The target is an acylphosphatase from Lactobacillaceae, a small enzyme that hydrolyses acyl phosphates. Its binding site is a largely helical surface bordered by a loop, and the binder is a 121-residue nanobody.

Target sequence: MKPTLELIAFGTVQGVGFRWATKQIADQLGLNGSVTNLADGSVKILAQGDHHKLDQLVQQIKTAPTSAAEVTDVSLRFIKHDEFKGFSVN

Starting nanobody: QVQLVESGGGLVQAGGSLRLSCAASGFAVESANVHWYRQAPGKEREWVAAINKGGNKTHYADSVKGRFTISRDNAKNTVYLQMNSLKPEDTAVYYCNVIPPGSTPYNDGYWGQGTQVTVSS

The predicted pose of the binder on its target:
């Protein structure tokens, strides 16, 4: 089990390229994890890696990773999760 | 090759103003979110401000809201940070940072070398 950032993004975040852009950012930062659309219209990101890189990811998400997206709020917490290999879009 | 070069730092009295520049090469500044960070001696690097790739959205840390303004000049491929009402606690090295679109994974985003801002009381 590893410390894992859980980030839930709210707003106009589905159908706007958000998950793919998140994967591209995470890969460029060397972060492992996943990004998933949730039934309530939000997007859940799980990320593992260096805490400075996790902060860069958070700031990229808060400032909208695509021009079509709008992030109105985020929820952040650390959870425990099995180790991810790579960063996947679910 | 992506490069970022910060400039415009210096020594200024409290209450004064400075404008920092982040000159970019290897990508168009409007194609990525551009962020300013700062790091004071003995402290962790902290996020300051961002301008998103859409160009119409700006974001600020609470500690600088109302005093700092981020802007972009696409023709000069440069992002600016206008800093007004400077305080001694704004003393830091200021860095710009970008994660431009690309096909090759990297372990880091791109950072400039930084520019020193010193605010004396």
């Amino acid at each position: 089990m590893k410390p894992t950032l859980e980030l839930i993004a709210f707003g106009t975040v589905q159908g706007v390229g958000f998950r793919w852009a998140t994967k591209q950012i995470a890969d460029q930062l060397g972060l492992n994890g996943s990004v998933t659309n949730l039934a309530d219209g939000s997007v859940k990101i799980l990320a593992q890696g260096d805490h400075h890189k996790l902060d860069q990811l958070v700031q990229q998400i808060k400032t909208a990773p695509t021009s079509a997206a709008e992030v109105t709020d985020v929820s952040l917490r650390f959870i425990k999760h099995d180790e991810f290999k790579g960063f996947s879009v679910n | 090759q992506v490069q970022l070069v910060e400039s415009g730092g210096g020594l200024v009295q409290a209450g004064g103003s400075l404008r920092l520049s982040c000159a970019a090469s290897g990508f168009a500044v409007e194609s990525a979110n551009v962020h300013w960070y700062r790091q004071a001696p003995g402290k962790e690097r902290e996020w300051v401000a961002a301008i998103n790739k859409g160009g119409n959205k700006t974001h600020y840390a609470d500690s600088v809201k109302g005093r700092f303004t981020i802007s972009r000049d696409n023709a000069k491929n440069t992002v600016y940070l206008q800093m007004n009402s400077l305080k001694p606690e704004d003393t830091a090295v200021y860095y710009c940072n970008v994660i431009p679109p690309g096909s090759t994974p990297y372990n880091d985003g791109y950072w400039g070398q930084g520019t020193q801002v010193t605010v004396s009381s």

At the start, the binder's CDR3 meets target Q28, L29, K53, Q56 and Q60, while CDR1 and CDR2 gather around target T63. Numbering is sequential along each chain, not an antibody scheme, and all mutations are in the binder. Every structure and change in binding is computed rather than measured.

## Trial 1: K53E

Binder K53, in CDR2, rests against target T66. Following K53E, the target is predicted to be bound less well than by the starting design, which is retained. The variant has no reliable pose, so contacts cannot explain the loss.

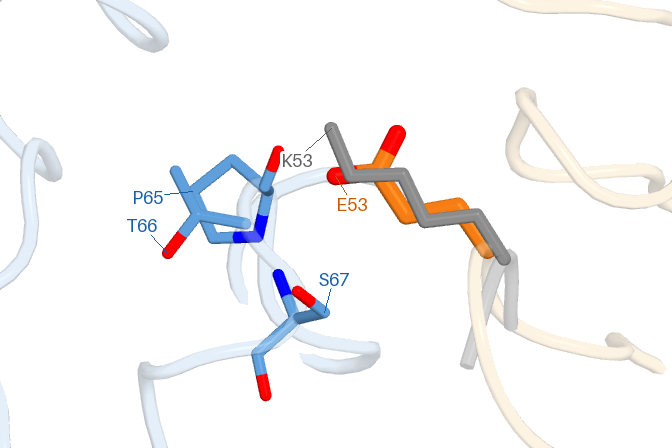
K53E overlaid on the earlier pose, with the old side chain gray, the new one orange and target P65, T66 and S67 blue. In every panel, a dashed line is a polar contact in that particular model; only those that persist from model to model count as bonds in the text.

## Trial 2: P100L/P101L

In CDR3, the P100 backbone hydrogen-bonds to target Q28, which P101 only grazes. The predicted consequence is strengthened binding, and both mutations are kept. L100 preserves the bond, L101 lies against target W20 and I25, and binder I99 also reaches I25. Burial of this hydrophobic patch probably helps, although neither mutation is tested alone.

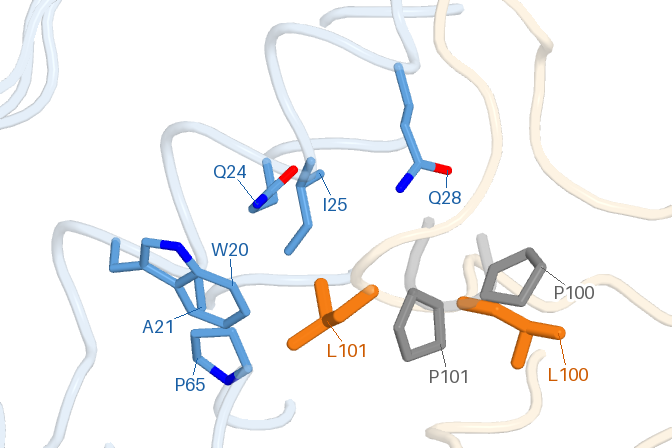
P100L/P101L beside target W20, A21, Q24, I25, Q28 and P65.

## Trial 3: N33W/L101H

N33, in CDR1, hydrogen-bonds to target T63 and A64, while binder L101 covers target W20 and I25. There is reason to expect that this pair makes binding far weaker, and it is dropped. No dependable pose emerges. Tryptophan may crowd a polar contact, or histidine may suit the hydrophobic patch poorly.

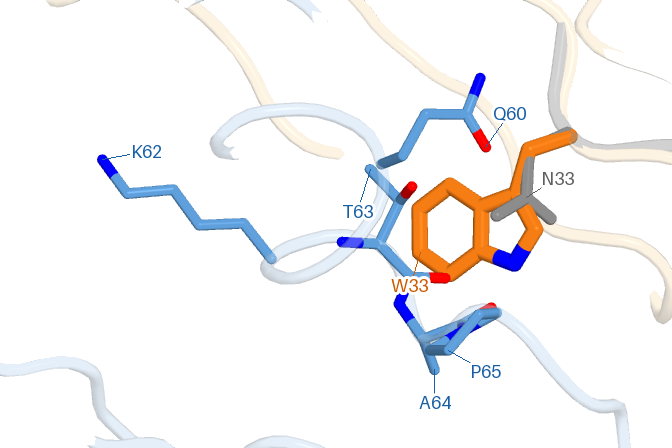
N33W overlaid on the earlier pose near target T63, A64 and P65.

## Trial 4: I99F

I99, in CDR3, sits against target I25, L29 and Q60. The predicted outcome is essentially no change in affinity, so isoleucine stays. Phenylalanine touches the same residues plus target Q28, suggesting room for a ring but little benefit here.

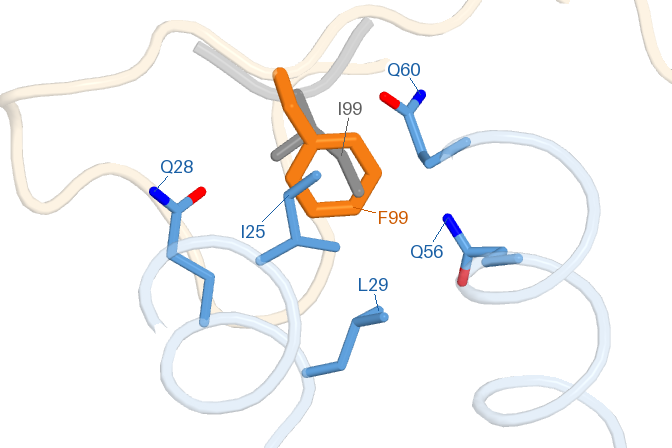
I99F among target I25, Q28, L29, Q56 and Q60.

## Trial 5: D108T

D108, in CDR3, forms a salt bridge with target K53 and bonds through its backbone to target Q56. D108T renders the modelled binder far less sticky toward the target and is discarded. The pose is uncertain, but neutral threonine cannot supply the salt bridge, a likely cause.

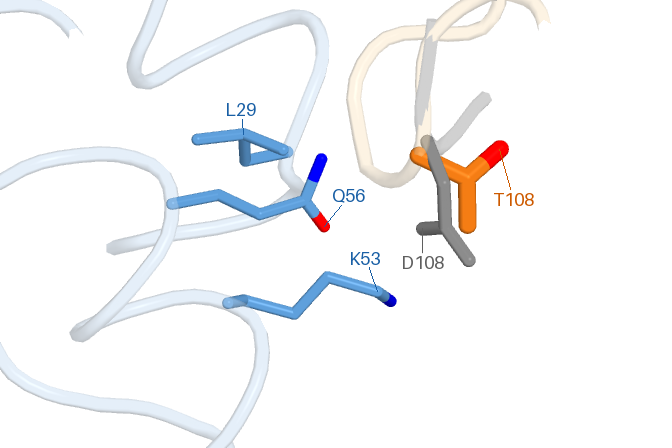
D108T overlaid on the earlier pose near target L29, K53 and Q56.

## Trial 6: S103L

S103, in CDR3, hydrogen-bonds to target Q28. Following S103L, predicted binding is far worse than for the best design so far, and serine stays. No trustworthy pose results. Leucine lacks the hydroxyl and may be too bulky for this polar spot.

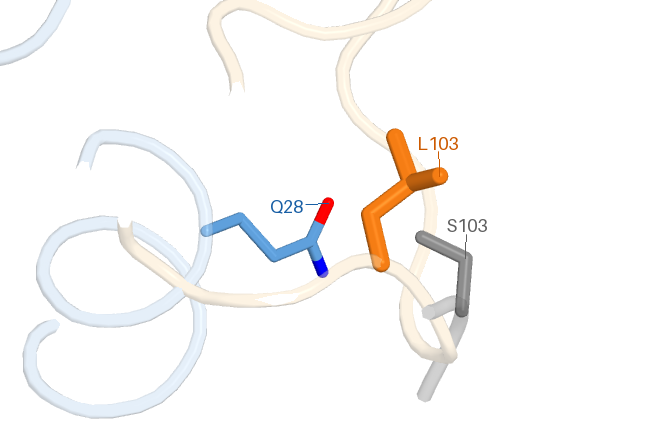
S103L overlaid on the earlier pose near target Q28.

## Trial 7: K53E

Binder K53 now bonds to the backbone of target P65 and touches target S67. The computed consequence of K53E is stronger binding, and it is carried forward. Glutamate hydrogen-bonds to both the side chain and backbone of target S67. The same mutation lost in trial 1, so the CDR3 leucines may have shifted how CDR2 meets this loop.

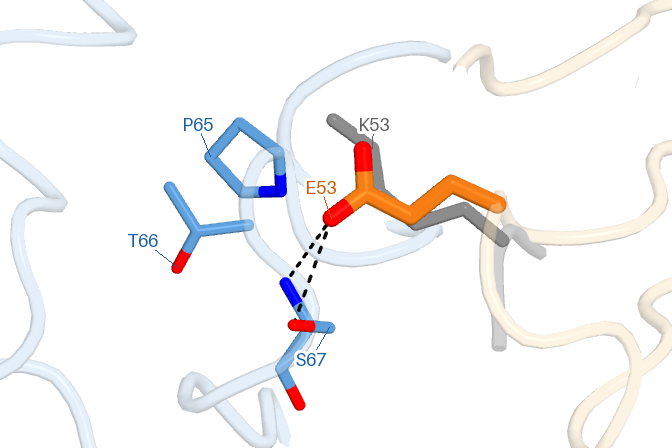
K53E beside target P65, T66 and S67.

## Trial 8: I99F/Y106K

In CDR3, I99 contacts target I25, Q28, L29 and Q60, while Y106 skims target D27 and Q28. The pair is expected to make binding stronger, and both mutations are adopted. F99 keeps the same partners, K106 has no persistent contact, and binder D108 gains target L29. Fuller packing may contribute, but I99F alone was neutral earlier, so neither mutation can take the credit.

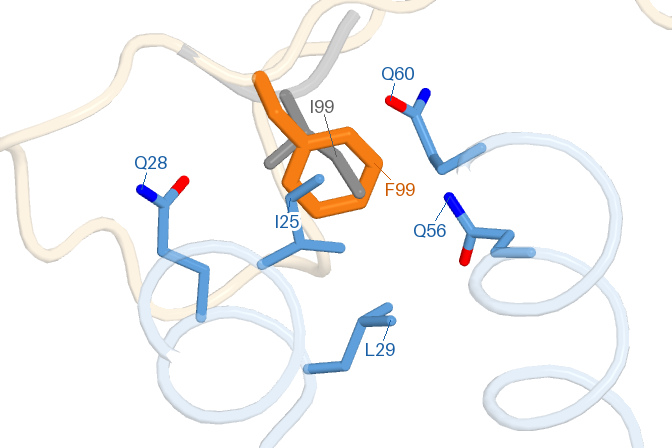
I99F among target I25, Q28, L29, Q56 and Q60.

## Trial 9: D108T

Binder D108 now touches target L29 as well as K53 and Q56. The predicted outcome is a large loss of affinity, and aspartate stays. Threonine trades these contacts for a hydrogen bond to target Q28, apparently a poor substitute for the charge pair.

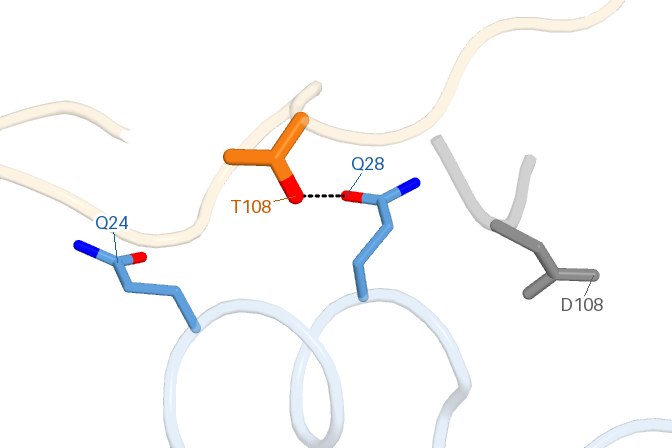
D108T near target Q24 and Q28, with the old binder overlaid on the new pose.

## Trial 10: E30S/G109Q

E30, in CDR1, has no lasting target contact, and G109, in CDR3, brushes target Q28. In the model, the pair makes the binder less sticky, and it is dropped. S30 remains uninvolved, while Q109 bonds to target Q28 and Q56. Hydrogen bonds lost elsewhere, to target Q24, T63 and the S67 backbone, may outweigh that gain.

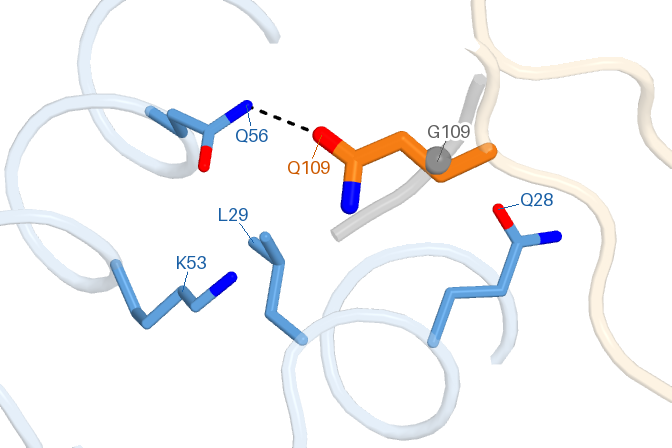
G109Q beside target Q28, L29, K53 and Q56.

## Trial 11: G109A

Binder G109 makes only glancing contact with target Q28. Following G109A, the target is predicted to be bound less well, so glycine stays. Alanine adds no contact, and binder D108 loses target L29. Even a methyl group may disturb a loop shape that glycine permits.

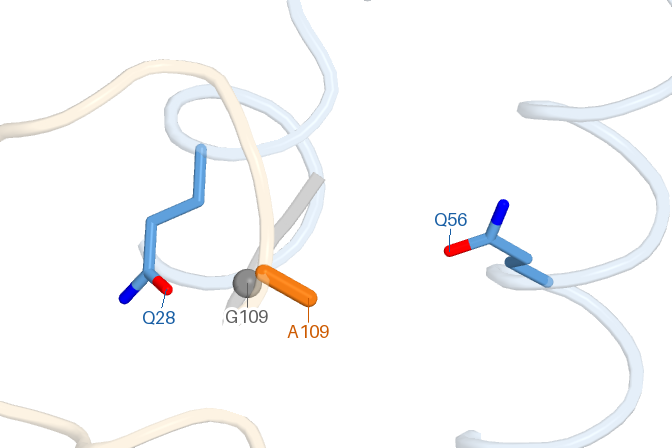
G109A beside target Q28 and Q56.

## Trial 12: P105N/G109Q

In CDR3, P105 leans on target Q28, which G109 scarcely reaches. The predicted consequence is weakened binding, and neither mutation is kept. N105 has no stable contact and Q109 only marginal ones. Binder L100 and G102 lose backbone bonds to target Q28 and Q24, suggesting a displaced loop.

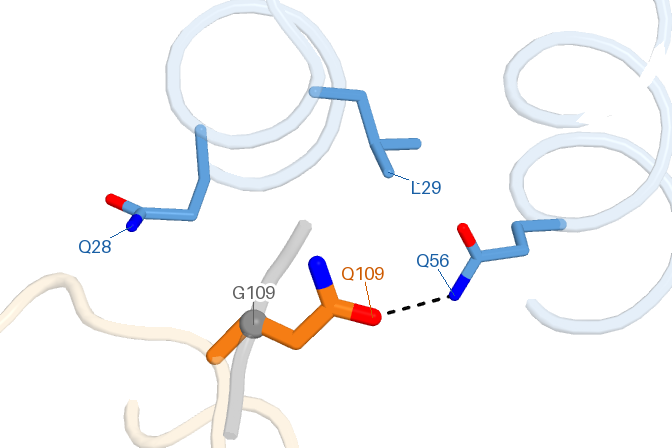
G109Q beside target Q28, L29 and Q56.

## Trial 13: G109Q

Binder G109, at the edge of target Q28, now changes alone to glutamine. There is reason to expect weaker binding, and the mutation is rejected. Q109 bonds to target Q28 and Q56, but binder L100 and G102 again lose their backbone bonds. Together with the alanine result, this suggests that the loop sits best with no side chain here.

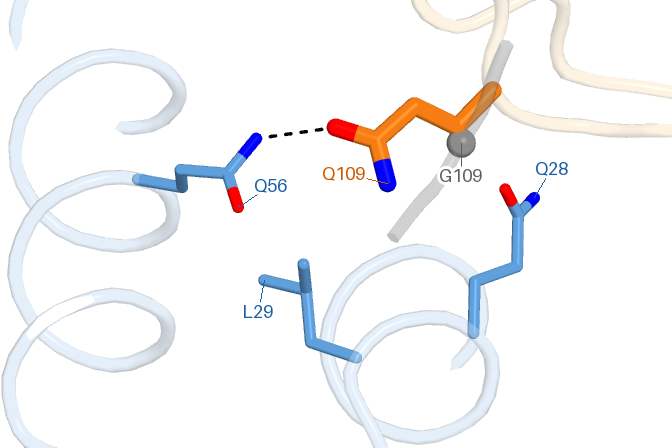
G109Q near target Q28, L29 and Q56.

## Trial 14: E53D/F99L

Binder E53 bonds to target S67, and binder F99 contacts target I25, Q28, L29 and Q60. The prediction is a large loss of affinity, and the pair is discarded. L99 retains those partners, whereas D53 hardly reaches S67. Aspartate may be too short, though leucine may also fill its space less well.

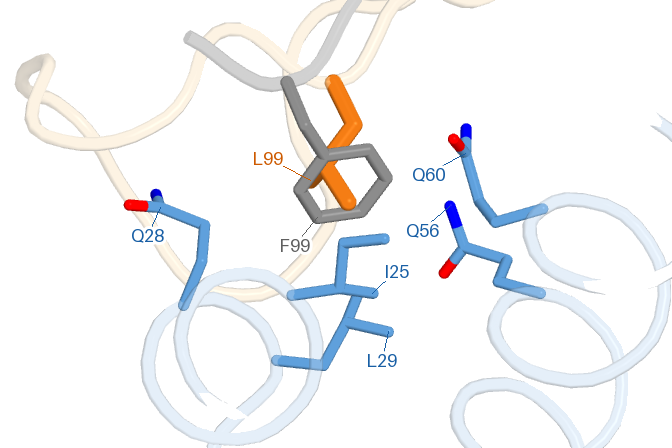
F99L among target I25, Q28, L29, Q56 and Q60.

## Trial 15: A32V/D108T

A32, in CDR1, makes no consistent contact, while binder D108 engages target L29, K53 and Q56. The pair leaves the modelled binder far less sticky and is dropped. V32 stays uninvolved, and T108 only grazes target Q28. As in the other D108T trials, the missing salt bridge is the likeliest cause.

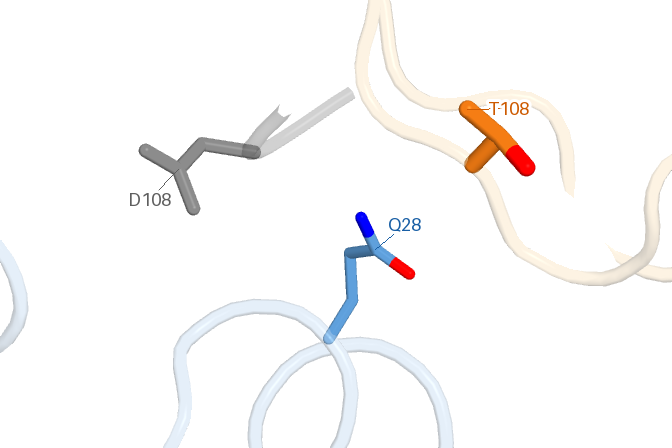
D108T near target Q28, with the old binder overlaid on the new pose.

## Trial 16: P105N

Binder P105 rests on target Q28. Following P105N, the target is predicted to be bound better than by the best design so far, and the mutation is kept. Asparagine touches the same residue, so the contacts do not explain the gain. The loss in trial 12 probably reflects G109Q.

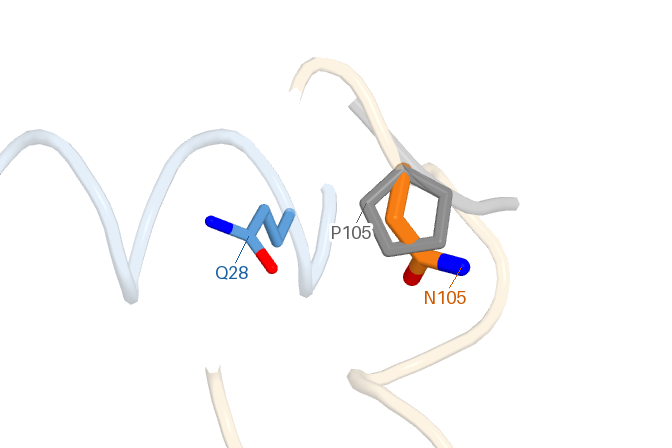
P105N beside target Q28.

## Trial 17: K106S

Binder K106 now lightly touches target D27 and Q28. The computed consequence of K106S is preserved binding, and lysine stays. Serine merely brushes Q28, suggesting that neither side chain contributes much directly.

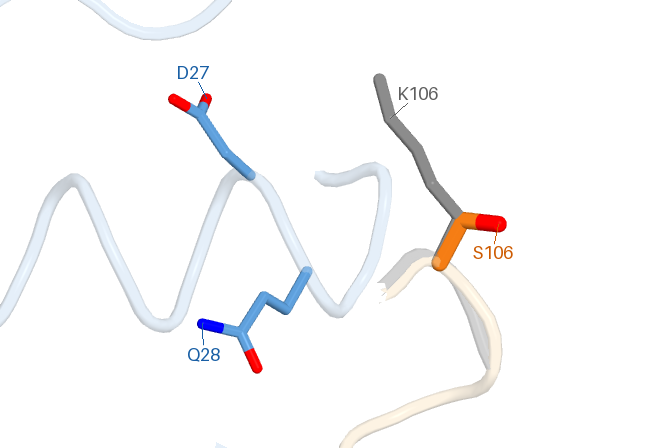
K106S beside target D27 and Q28.

## Trial 18: N33Y/N105L

Binder N33 bonds to the backbone of target A64, and binder N105 lies against target Q28. The pair is expected to make binding far weaker and is rejected. No reliable pose is found. An aromatic residue at position 33 may again crowd the interface, but its effect is not isolated.

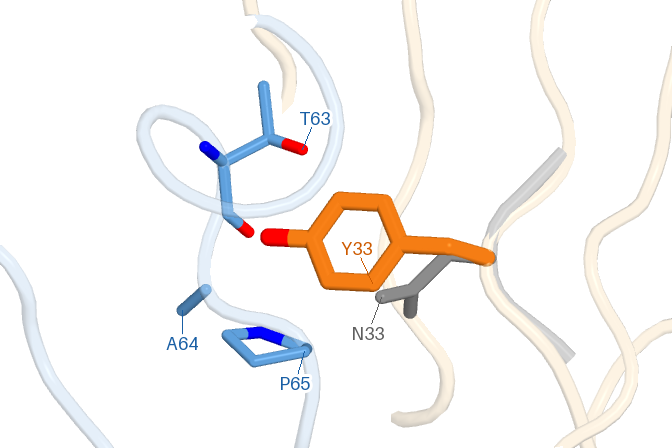
N33Y overlaid on the earlier pose near target T63, A64 and P65.

## The resulting design

The best design overall comes from trial 16 and carries K53E/I99F/P100L/P101L/P105N/Y106K. It is predicted to bind far better than the starting nanobody, with a confidently modelled interface.

Final sequence: QVQLVESGGGLVQAGGSLRLSCAASGFAVESANVHWYRQAPGKEREWVAAINEGGNKTHYADSVKGRFTISRDNAKNTVYLQMNSLKPEDTAVYYCNVFLLGSTNKNDGYWGQGTQVTVSS

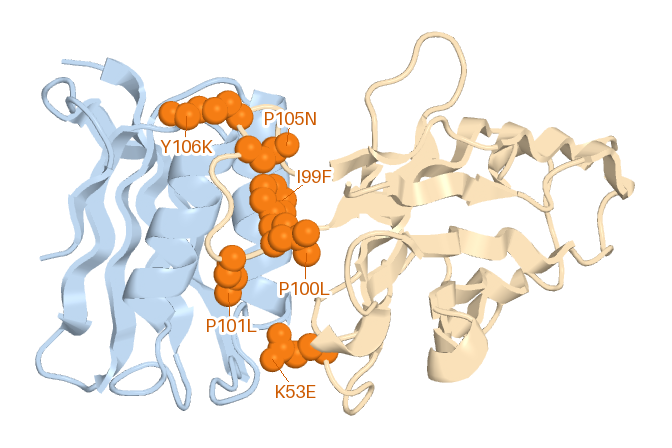
The final complex, with the target pale blue, the binder pale orange and side chains that differ from the start as orange spheres.

## What the target wants from a binder

The predictions favor a CDR3 that combines hydrophobic packing with a charged anchor. Binder F99 covers target I25 and L29, binder L101 covers target W20, A21 and I25, and the acidic binder D108 pairs with target K53. Around target Q28, they favor small, polar S103, asparagine at 105 and glycine at 109 in the binder, with the backbone bonds of L100 and G102 intact. Position 106 accepts lysine or serine.

Outside CDR3, glutamate at binder position 53 suits target S67, though only once the CDR3 leucines are present. Binder N33, H35, N52 and H59 hold the region around target T63 and A64, while framework residues add contacts from target H51 to Q59.

The predictions disfavor neutral threonine at 108, leucine at 103 and either tested side chain at 109. Aromatics at 33, histidine at 101, leucine at 105 and the shorter residues of E53D/F99L also look unfavorable, although that evidence comes only from paired mutations.